Biochemist: How does a small protein grip a helical surface where aromatic and aliphatic side chains lie among charged ones? Our target is a PX domain-containing protein from Paramecium.

The target sequence is: MTEYCDQIVTSQIISDVIKRGPILETKSMSYKVQHKSTDTEPHLAWETVKYTFEIIKTDLIHGIEENHIFTRRYSHFEWLQNELETKHIGRILPSLPEKTQNYDKDKRKYEFIYYMQKLLDHKLLRNSDVLQKFISKEYKDFNDFQEYINKLSDQNTFINRIMNTGVTFVSLFQKCVSFGSSTILPRVPDKQDLYFDEILKELQSSKQQTEMIYSDLQKIVQKLYIQSKSLIISQEIFITECQQNDEFMKLKRITKIYENFQIQLKETFIYRLETCIRDYLQALKIINEYRELKDQIHKDSQQINNINIGKSKLEELKYTLSNNKQKIEQIYTNFLDDLPIFKQTQQLYLKDIQSNFHSELSAFYFTLKNLKQL

The starting minibinder is: MKTSFEEFMEDFSKYQDEYGEKTDDPLEELKEELKFLFDPDDIEAILRILFWDDPEEFEEMKKIFLS

Co-folded model of the target and the binder:
């Protein structure tokens, strides 16, 4: 256990520090995430929902398939996301579904599929030790693994808190010192700031385009839903009057066609678009973290020159500043490495929806037309 | 080299062939069927979904389908 966890931590630290050049991707491996089951465990005041997935890894060159089956609950995914964020600073991670009380289990399974699929499609994240353990460990063993990693992280966090007391202290100290100091100069945007502003505008524009298409699809789905409910009411009138004739059977089949199309639009397009929109928020979050960290570095750099700072606080500031300068370089490098593929992926999803939507619309129309001819 | 509209009409024609009925004007049939199924606002939403990446084509399709 200790050697195993030490290797995981060491591997992640090395991966976070060592910068890789672009990996030229030859399509030799394919990953497909499939949902296998959803199981609900009742408790006194709550329930645990467990999702079982299968990952099919195909070696396209040799035609070999490997299967990995795993069972996880939402809090396991939440833990995985936090670990990946910590170990892969600045990488554009996929989004998780929102943590709400009234969630749709069927929708969540699709959202977890998209989450896992994006992780496995990412050239670096697919090989992350944390992700590999998340996929490979049995449900029971994963809880033990999670607790061990948390304890190790808490020890490192405690040491880092002692060394990074300057960060928390500097944030509180900055409120006090900034109000009382006239020697702190405002930060002047540099070329990197201007470049990130351009990226921000571009990502916001692309997100808005995605949101427009999402809104339009939801309008169509809502229309289909309303029409299917009207048809169900009409069916109930036939049942109440005991008139289950050919007209009733035709009405029942028409209702099913509307219901199937509405469900198909949701499962094929709507849930993916919601995920795409949340994934834009993941990218925008990194830009905000970059800006906040850069502001913090500026303030800390100014405070180091303040002759009123005690020797102990000065050492805390220097350590914090050194760590944050390393962190900002990691964010800049990793974000810009991920950004082109992220943009391409988001556009490919919109193109896929465009290509498939007219096929689904045509299928719906001609299914209705064929029924009317009977 | 095909436009999004040409791809859409190819799919629509493919399904027409499966039903064995020939129409004089596939575009007019599509226009009538969309108007039967959807309000003008819904049709505009459909057109935005289909042609989001080509504003000139979107405006041309609005003229064709919503005239």
């Amino acid at each position: 256990m200790t050697e195993y966890c030490d290797q995981i931590v060491t591997s992640q630290i090395i991966s976070d520090v060592i910068k890789r050049g672009p990996i030229l991707e030859t399509k030799s491996m394919s990953y497909k995430v499939q949902h296998k089951s959803t199981d609900t465990e009742p408790h006194l005041a709550w329930e645990t929902v467990k999702y079982t997935f299968e990952i099919i890894k195909t070696d396209l060159i040799h035609g070999i398939e490997e299967n990995h089956i795993f069972t996880r609950r939402y809090s396991h995914f939440e833990w995985l996301q936090n670990e990946l964020e910590t170990k892969h600073i600045g990488r554009i991670l996929p989004s998780l579904p929102e943590k709400t009380q009234n969630y749709d289990k069927d929708k969540r399974k699709y959202e977890f599929i998209y989450y896992m699929q994006k992780l496995l499609d990412h050239k670096l994240l697919r090989n992350s030790d944390v992700l590999q353990k998340f996929i490979s460990k049995e449900y029971k063993d994963f809880n033990d693994f999670q607790e061990y990693i948390n304890k190790l992280s808490d020890q490192n966090t405690f040491i880092n808190r002692i060394m990074n007391t300057g960060v928390t202290f500097v944030s509180l100290f900055q409120k006090c010192v900034s109000f009382g100091s006239s020697t702190i100069l405002p930060r002047v945007p540099d070329k990197q700031d201007l470049y990130f502003d351009e990226i921000l505008k571009e990502l916001q524009s692309s997100k808005q385009q995605t949101e427009m298409i999402y809104s339009d699809l939801q309008k169509i789905v809502q229309k289909l839903y309303i029409q299917s409910k009207s048809l169900i009411i009409s069916q109930e009138i036939f049942i109440t009057e005991c008139q289950q004739n050919d007209e009733f059977m035709k009405l029942k089949r028409i209702t099913k066609i509307y219901e199937n199309f509405q469900i198909q639009l949701k499962e094929t397009f709507i849930y993916r678009l919601e995920t795409c929109i949340r994934d834009y928020l993941q990218a925008l979050k990194i830009i905000n973290e970059y800006r906040e960290l850069k502001d913090q570095i500026h303030k800390d750099s100014q405070q180091i020159n303040n002759i009123n700072i005690g020797k102990s606080k000065l050492e805390e500031l220097k350590y914090t500043l050194s760590n944050n300068k390393q962190k900002i370089e990691q964010i800049y490098t990793n974000f810009l490495d991920d950004l082109p593929i992220f943009k391409q992926t988001q556009q490919l999803y919109l193109k896929d929806i465009q290509s498939n939507f007219h096929s689904e619309l045509s299928a719906f129309y001609f299914t209705l037309k064929n029924l009317k001819q009977l | 080299m095909k436009t999004s509209f040409e791809e859409f009409m190819e799919d629509f024609s493919k399904y027409q062939d499966e039903y064995g009925e020939k129409t004089d004007d596939p575009l007019e049939e599509l226009k009538e069927e969309l108007k039967f199924l959807f309000d003008p606002d819904d049709i505009e939403a459909i057109l935005r979904i289909l042609f989001w990446d080509d504003p000139e084509e979107f405006e041309e399709m609005k003229k064709i389908f919503l005239s």

Structural biologist: It has to cover the greasy parts while accommodating the charges. All structures and binding outcomes here are computational estimates, and none has been measured.

Biochemist: Each step modifies the baseline, the best design so far. We begin with binder Gln16 to Lys and Phe51 to Met. Gln16 rests on target Phe366, and Phe51 grazes target Gln354. Is the variant tighter or looser?

Structural biologist: Looser, by prediction. Both contacts persist, but Lys16 sits near target Lys369. Repulsion may contribute, though the substitutions aren't separated.

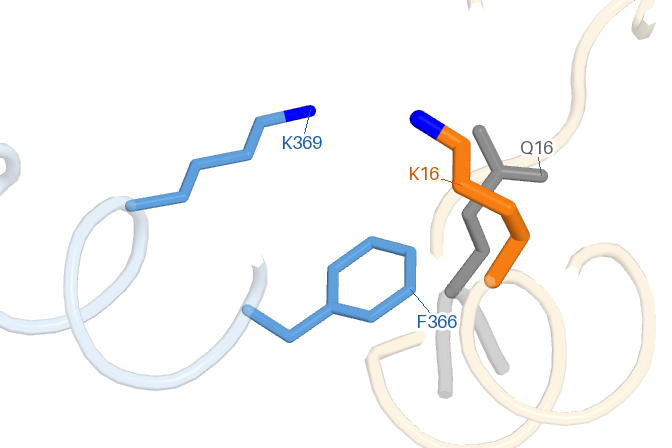
Gln16 to Lys near target Phe366 and Lys369, with the old side chain gray, the new one orange and target residues blue. The close-ups each come from a single predicted structure, whose polar contacts are dashed; the text counts only contacts that most of the models share.

Biochemist: What is the verdict on Glu33 to Met, in binder helix 2? The glutamate lies against target Tyr365.

Structural biologist: Predicted tighter, so it joins the baseline. Met33 touches both Tyr365 and target Leu361. A flexible nonpolar chain probably suits this patch better than a carboxylate, which is costly to bury.

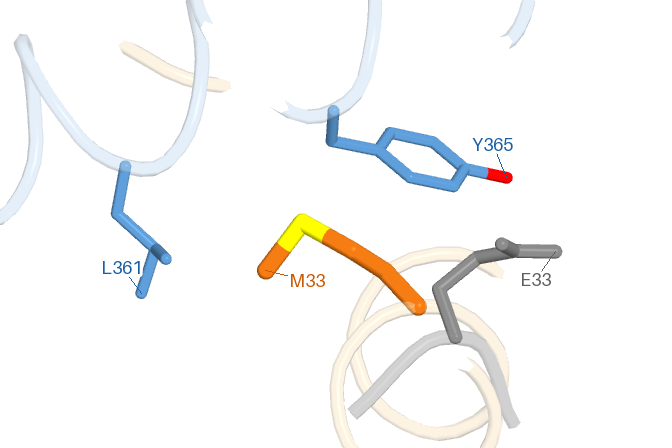
Glu33 to Met, with target Leu361 and Tyr365.

Biochemist: Binder Tyr19, in helix 1, contacts target Phe366, and loop residue Glu21 forms a salt bridge with target Lys369. If both become Phe, does binding go down?

Structural biologist: No, it is predicted to rise, and both are kept. Phe19 meets target Phe366, Thr367 and Asn370, while Phe21 covers Phe366, Lys369, Asn370 and Gln373. The broader packing plausibly outweighs the lost bridge, but neither ring can be credited alone.

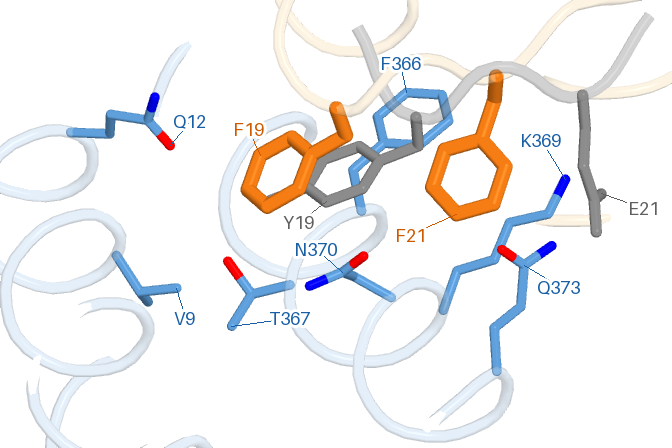
Tyr19 to Phe and Glu21 to Phe, with target residues including Phe366, Lys369 and Asn370.

Biochemist: What do binder Phe8 to Lys and Leu37 to Ser do to affinity? Phe8 leans on target His358, and Leu37 on target Phe364 and Tyr365.

Structural biologist: They reduce the computed affinity. Lys8 still contacts His358, and Ser37 hydrogen-bonds to target Gln227 and Tyr258. Those bonds may not repay the loss of hydrophobic side chains.

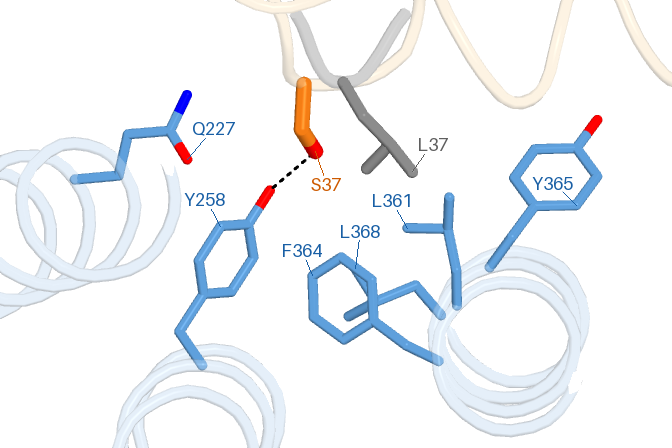
Leu37 to Ser, with target residues including Gln227, Tyr258, Phe364 and Tyr365.

Biochemist: What is your estimate for binder Phe12 to Ile with Asp41 to Tyr? Phe12 spans target Tyr365 and Phe366, while Asp41 brushes target Lys219.

Structural biologist: Binding weakens, by this estimate. Ile12 retains only Phe366, and Tyr41 finds no stable partner. A branched chain may cover these aromatics less well than a flat ring, though Tyr41 could also be responsible.

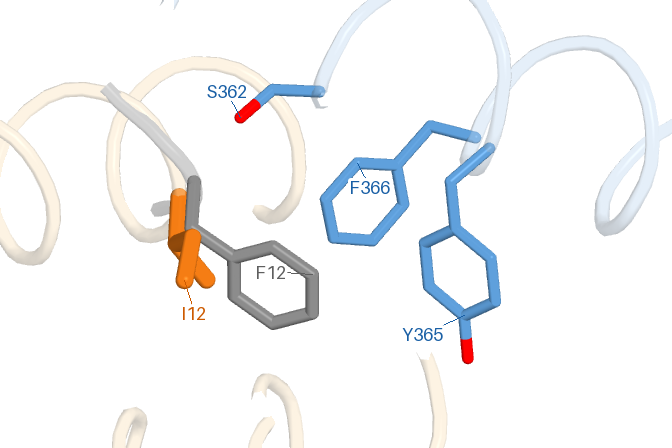
Phe12 to Ile, with target Ser362, Tyr365 and Phe366.

Biochemist: Binder Glu29 lies against target Tyr365, hydrogen-bonds to it and pairs with target Lys369. Suppose it becomes Gly. What happens?

Structural biologist: The prediction shows little change, and the baseline stands. Gly29 makes no lasting contact, so the glutamate's interactions seem dispensable, perhaps because water competes for them.

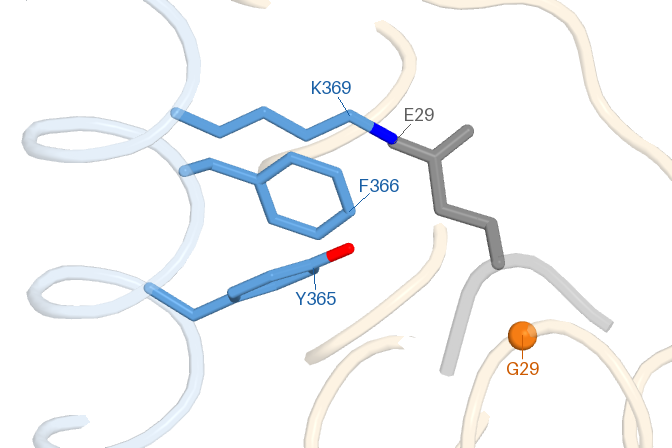
Glu29 to Gly, with target Tyr365, Phe366 and Lys369.

Biochemist: Now that same Glu29 becomes Arg, and Ile46, in binder helix 3, becomes Val. Ile46 touches target Ile220 and Phe357. Tighter or looser than the baseline?

Structural biologist: Much looser, as modelled. Arg29 has no consistent partner, and Val46 reaches Ile220 but not Phe357. Since glycine is tolerated at 29, I suspect the added positive charge or the shortened hydrophobe, rather than the missing bridge.

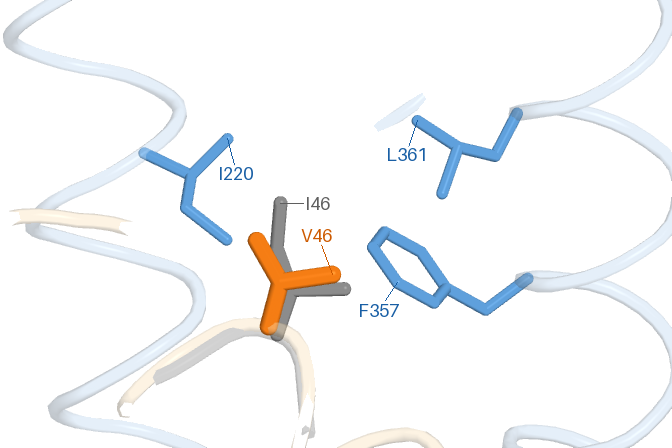
Ile46 to Val, with target Ile220, Phe357 and Leu361.

Biochemist: Your verdict on binder Glu18 to Asn with Arg48 to Leu? Glu18 has no regular target contact, and Arg48 forms a salt bridge with target Asp216.

Structural biologist: Predicted binding is about the same, so neither is kept. Asn18 stays unengaged, and Leu48 only skims Asp216. This bridge also appears optional.

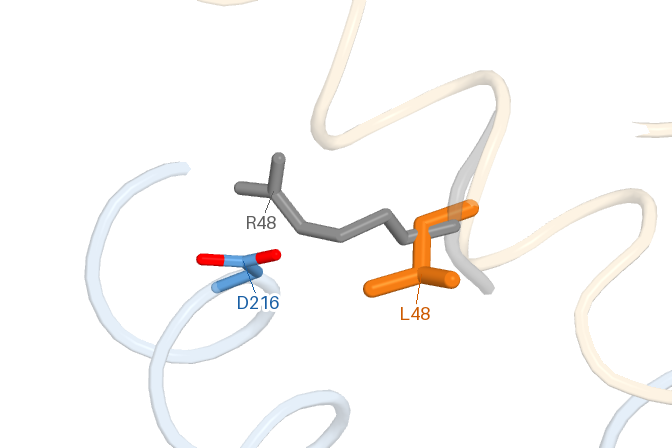
Arg48 to Leu, with target Asp216.

Biochemist: Binder Phe19 contacts target Phe366, Thr367 and Asn370, and Glu29 still engages Tyr365 and Lys369. Does binding fall with Phe19 to Thr and Glu29 to Met?

Structural biologist: Yes, the predicted drop is large. Thr19 hardly reaches Asn370, and Met29 just grazes Tyr365. Given the glycine result, losing the ring at 19 is the likelier cause, although this step doesn't isolate it.

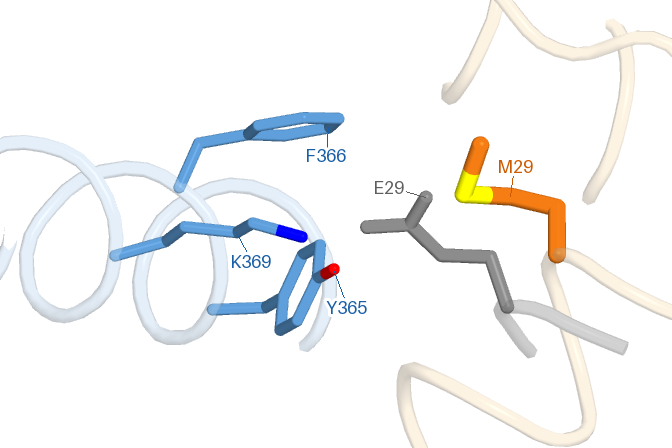
Glu29 to Met, with target Tyr365, Phe366 and Lys369.

Biochemist: What does changing both Glu29 and Leu50 to Tyr do? Binder Leu50 nestles against target Phe357 and His358, and its backbone hydrogen-bonds to target Gln354.

Structural biologist: It lowers predicted affinity. Tyr50 keeps those contacts and adds a hydrogen bond to His358. Tyr29 meets target Tyr365 and Phe366 and hydrogen-bonds to Ser362. Binder Asp11 loses its hold on His358, but the contacts don't clearly explain the decline.

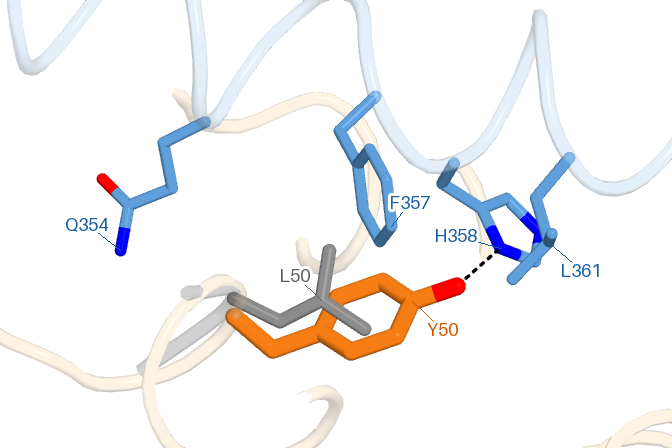
Leu50 to Tyr, with target Gln354, Phe357, His358 and Leu361.

Biochemist: Does binder Arg48 to Glu strengthen, weaken or preserve binding? The arginine is still paired with target Asp216.

Structural biologist: It weakens it greatly, by this estimate. Glu48 touches target Met212 and Asp216, and the binder shifts its pose. Because leucine is tolerated here, repulsion between the carboxylates is a more plausible cause than the broken bridge.

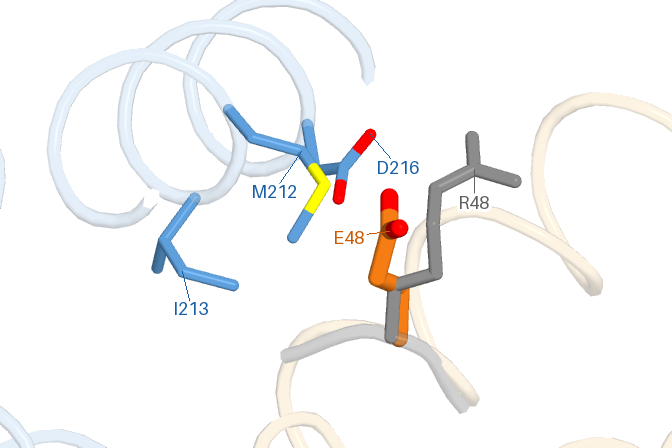
Arg48 to Glu, with target Met212, Ile213 and Asp216.

Biochemist: Suppose binder Phe8 becomes Trp and Asp42 becomes Glu. Phe8 sits on target His358, while Asp42 touches target Ile220 and pairs with Lys223. What happens?

Structural biologist: Binding is expected to improve, and both enter the baseline. Trp8 stays on His358. Glu42 keeps the bridge and lies along Lys223 and target Lys219, which binder Asp41 now pairs with. The larger ring, the longer acid or both may fit better.

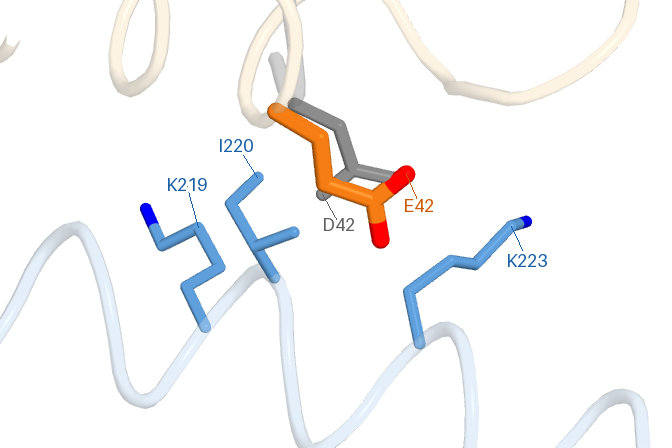
Asp42 to Glu, with target Lys219, Ile220 and Lys223.

Biochemist: Is binder Phe12 to His tighter or looser? The phenylalanine still spans target Tyr365 and Phe366.

Structural biologist: Neither, since predicted affinity roughly matches the baseline, which stays. His12 keeps both contacts and hydrogen-bonds to target Ser362. Together with the isoleucine variant, this hints that a flat ring is what matters.

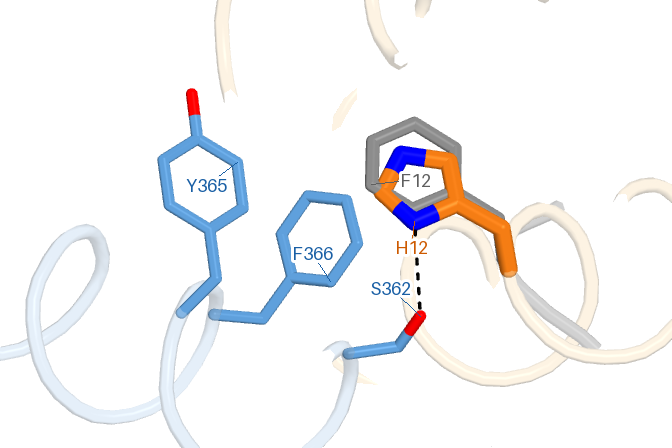
Phe12 to His, with target Ser362, Tyr365 and Phe366.

Biochemist: And the verdict on binder Glu7 to Lys? Glu7 makes only glancing contact with target His358.

Structural biologist: About the same in the model, so it isn't adopted. Lys7 is equally peripheral, which probably makes its charge unimportant.

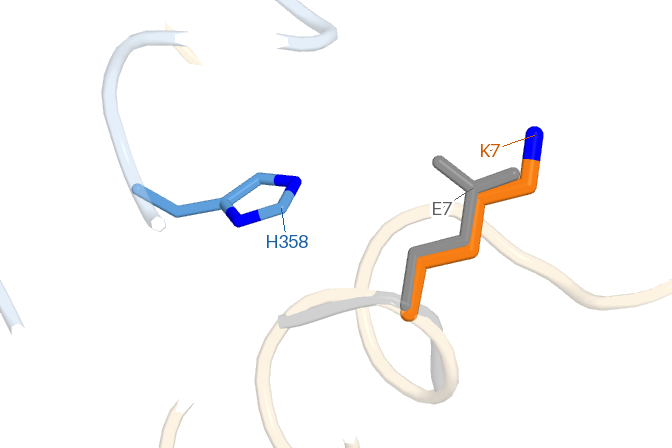
Glu7 to Lys, with target His358.

Biochemist: Binder Tyr15 lies across target Ser359, Ser362, Ala363 and Phe366. Does binding go down with Tyr15 to Phe?

Structural biologist: No, it is predicted to stay level, and Tyr15 remains. Phe15 covers the same residues, suggesting the hydroxyl adds little.

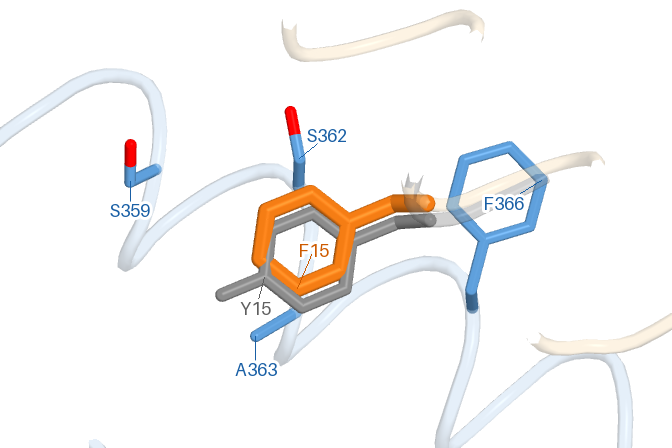
Tyr15 to Phe, with target Ser359, Ser362, Ala363 and Phe366.

Biochemist: Which design comes out best?

Structural biologist: The one carrying Phe8 to Trp, Tyr19 to Phe, Glu21 to Phe, Glu33 to Met and Asp42 to Glu. It is predicted to bind far better than the start, with a confidently modelled interface.

Its sequence is: MKTSFEEWMEDFSKYQDEFGFKTDDPLEELKEMLKFLFDPDEIEAILRILFWDDPEEFEEMKKIFLS

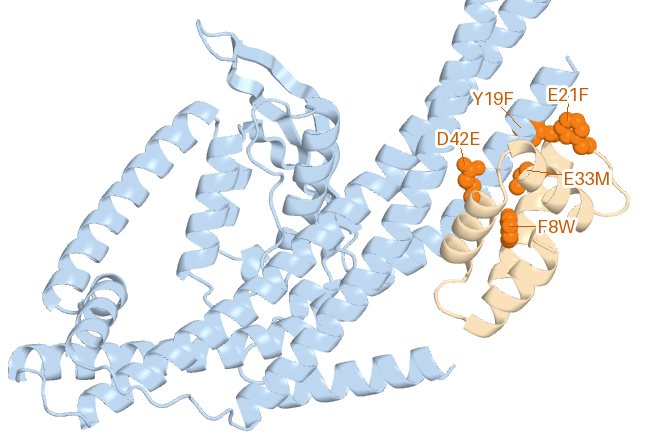
The final complex, with the target pale blue, the binder pale orange and side chains that differ from the start as orange spheres.

Biochemist: So what does this target want from a binder?

Structural biologist: The predictions favor broad nonpolar coverage. That means rings at binder positions 12, 15, 19 and 21 around target Phe366, and one at 8 against His358. Binder Met33 and Leu37 cover target Tyr365, while Ile46, Ile49 and Leu50 surround Phe357. Acids at binder 39, 41 and 42 complement target Lys219 and Lys223. The best-isolated gain comes from methionine replacing glutamate at 33, and several other preferences rest on paired substitutions.

The salt bridges from binder 29 and 48 look expendable, though not every replacement is safe. The predictions argue against an acid facing target Asp216 and, less firmly, against a positive charge near Lys369 or smaller side chains at binder 19, 37 and 46.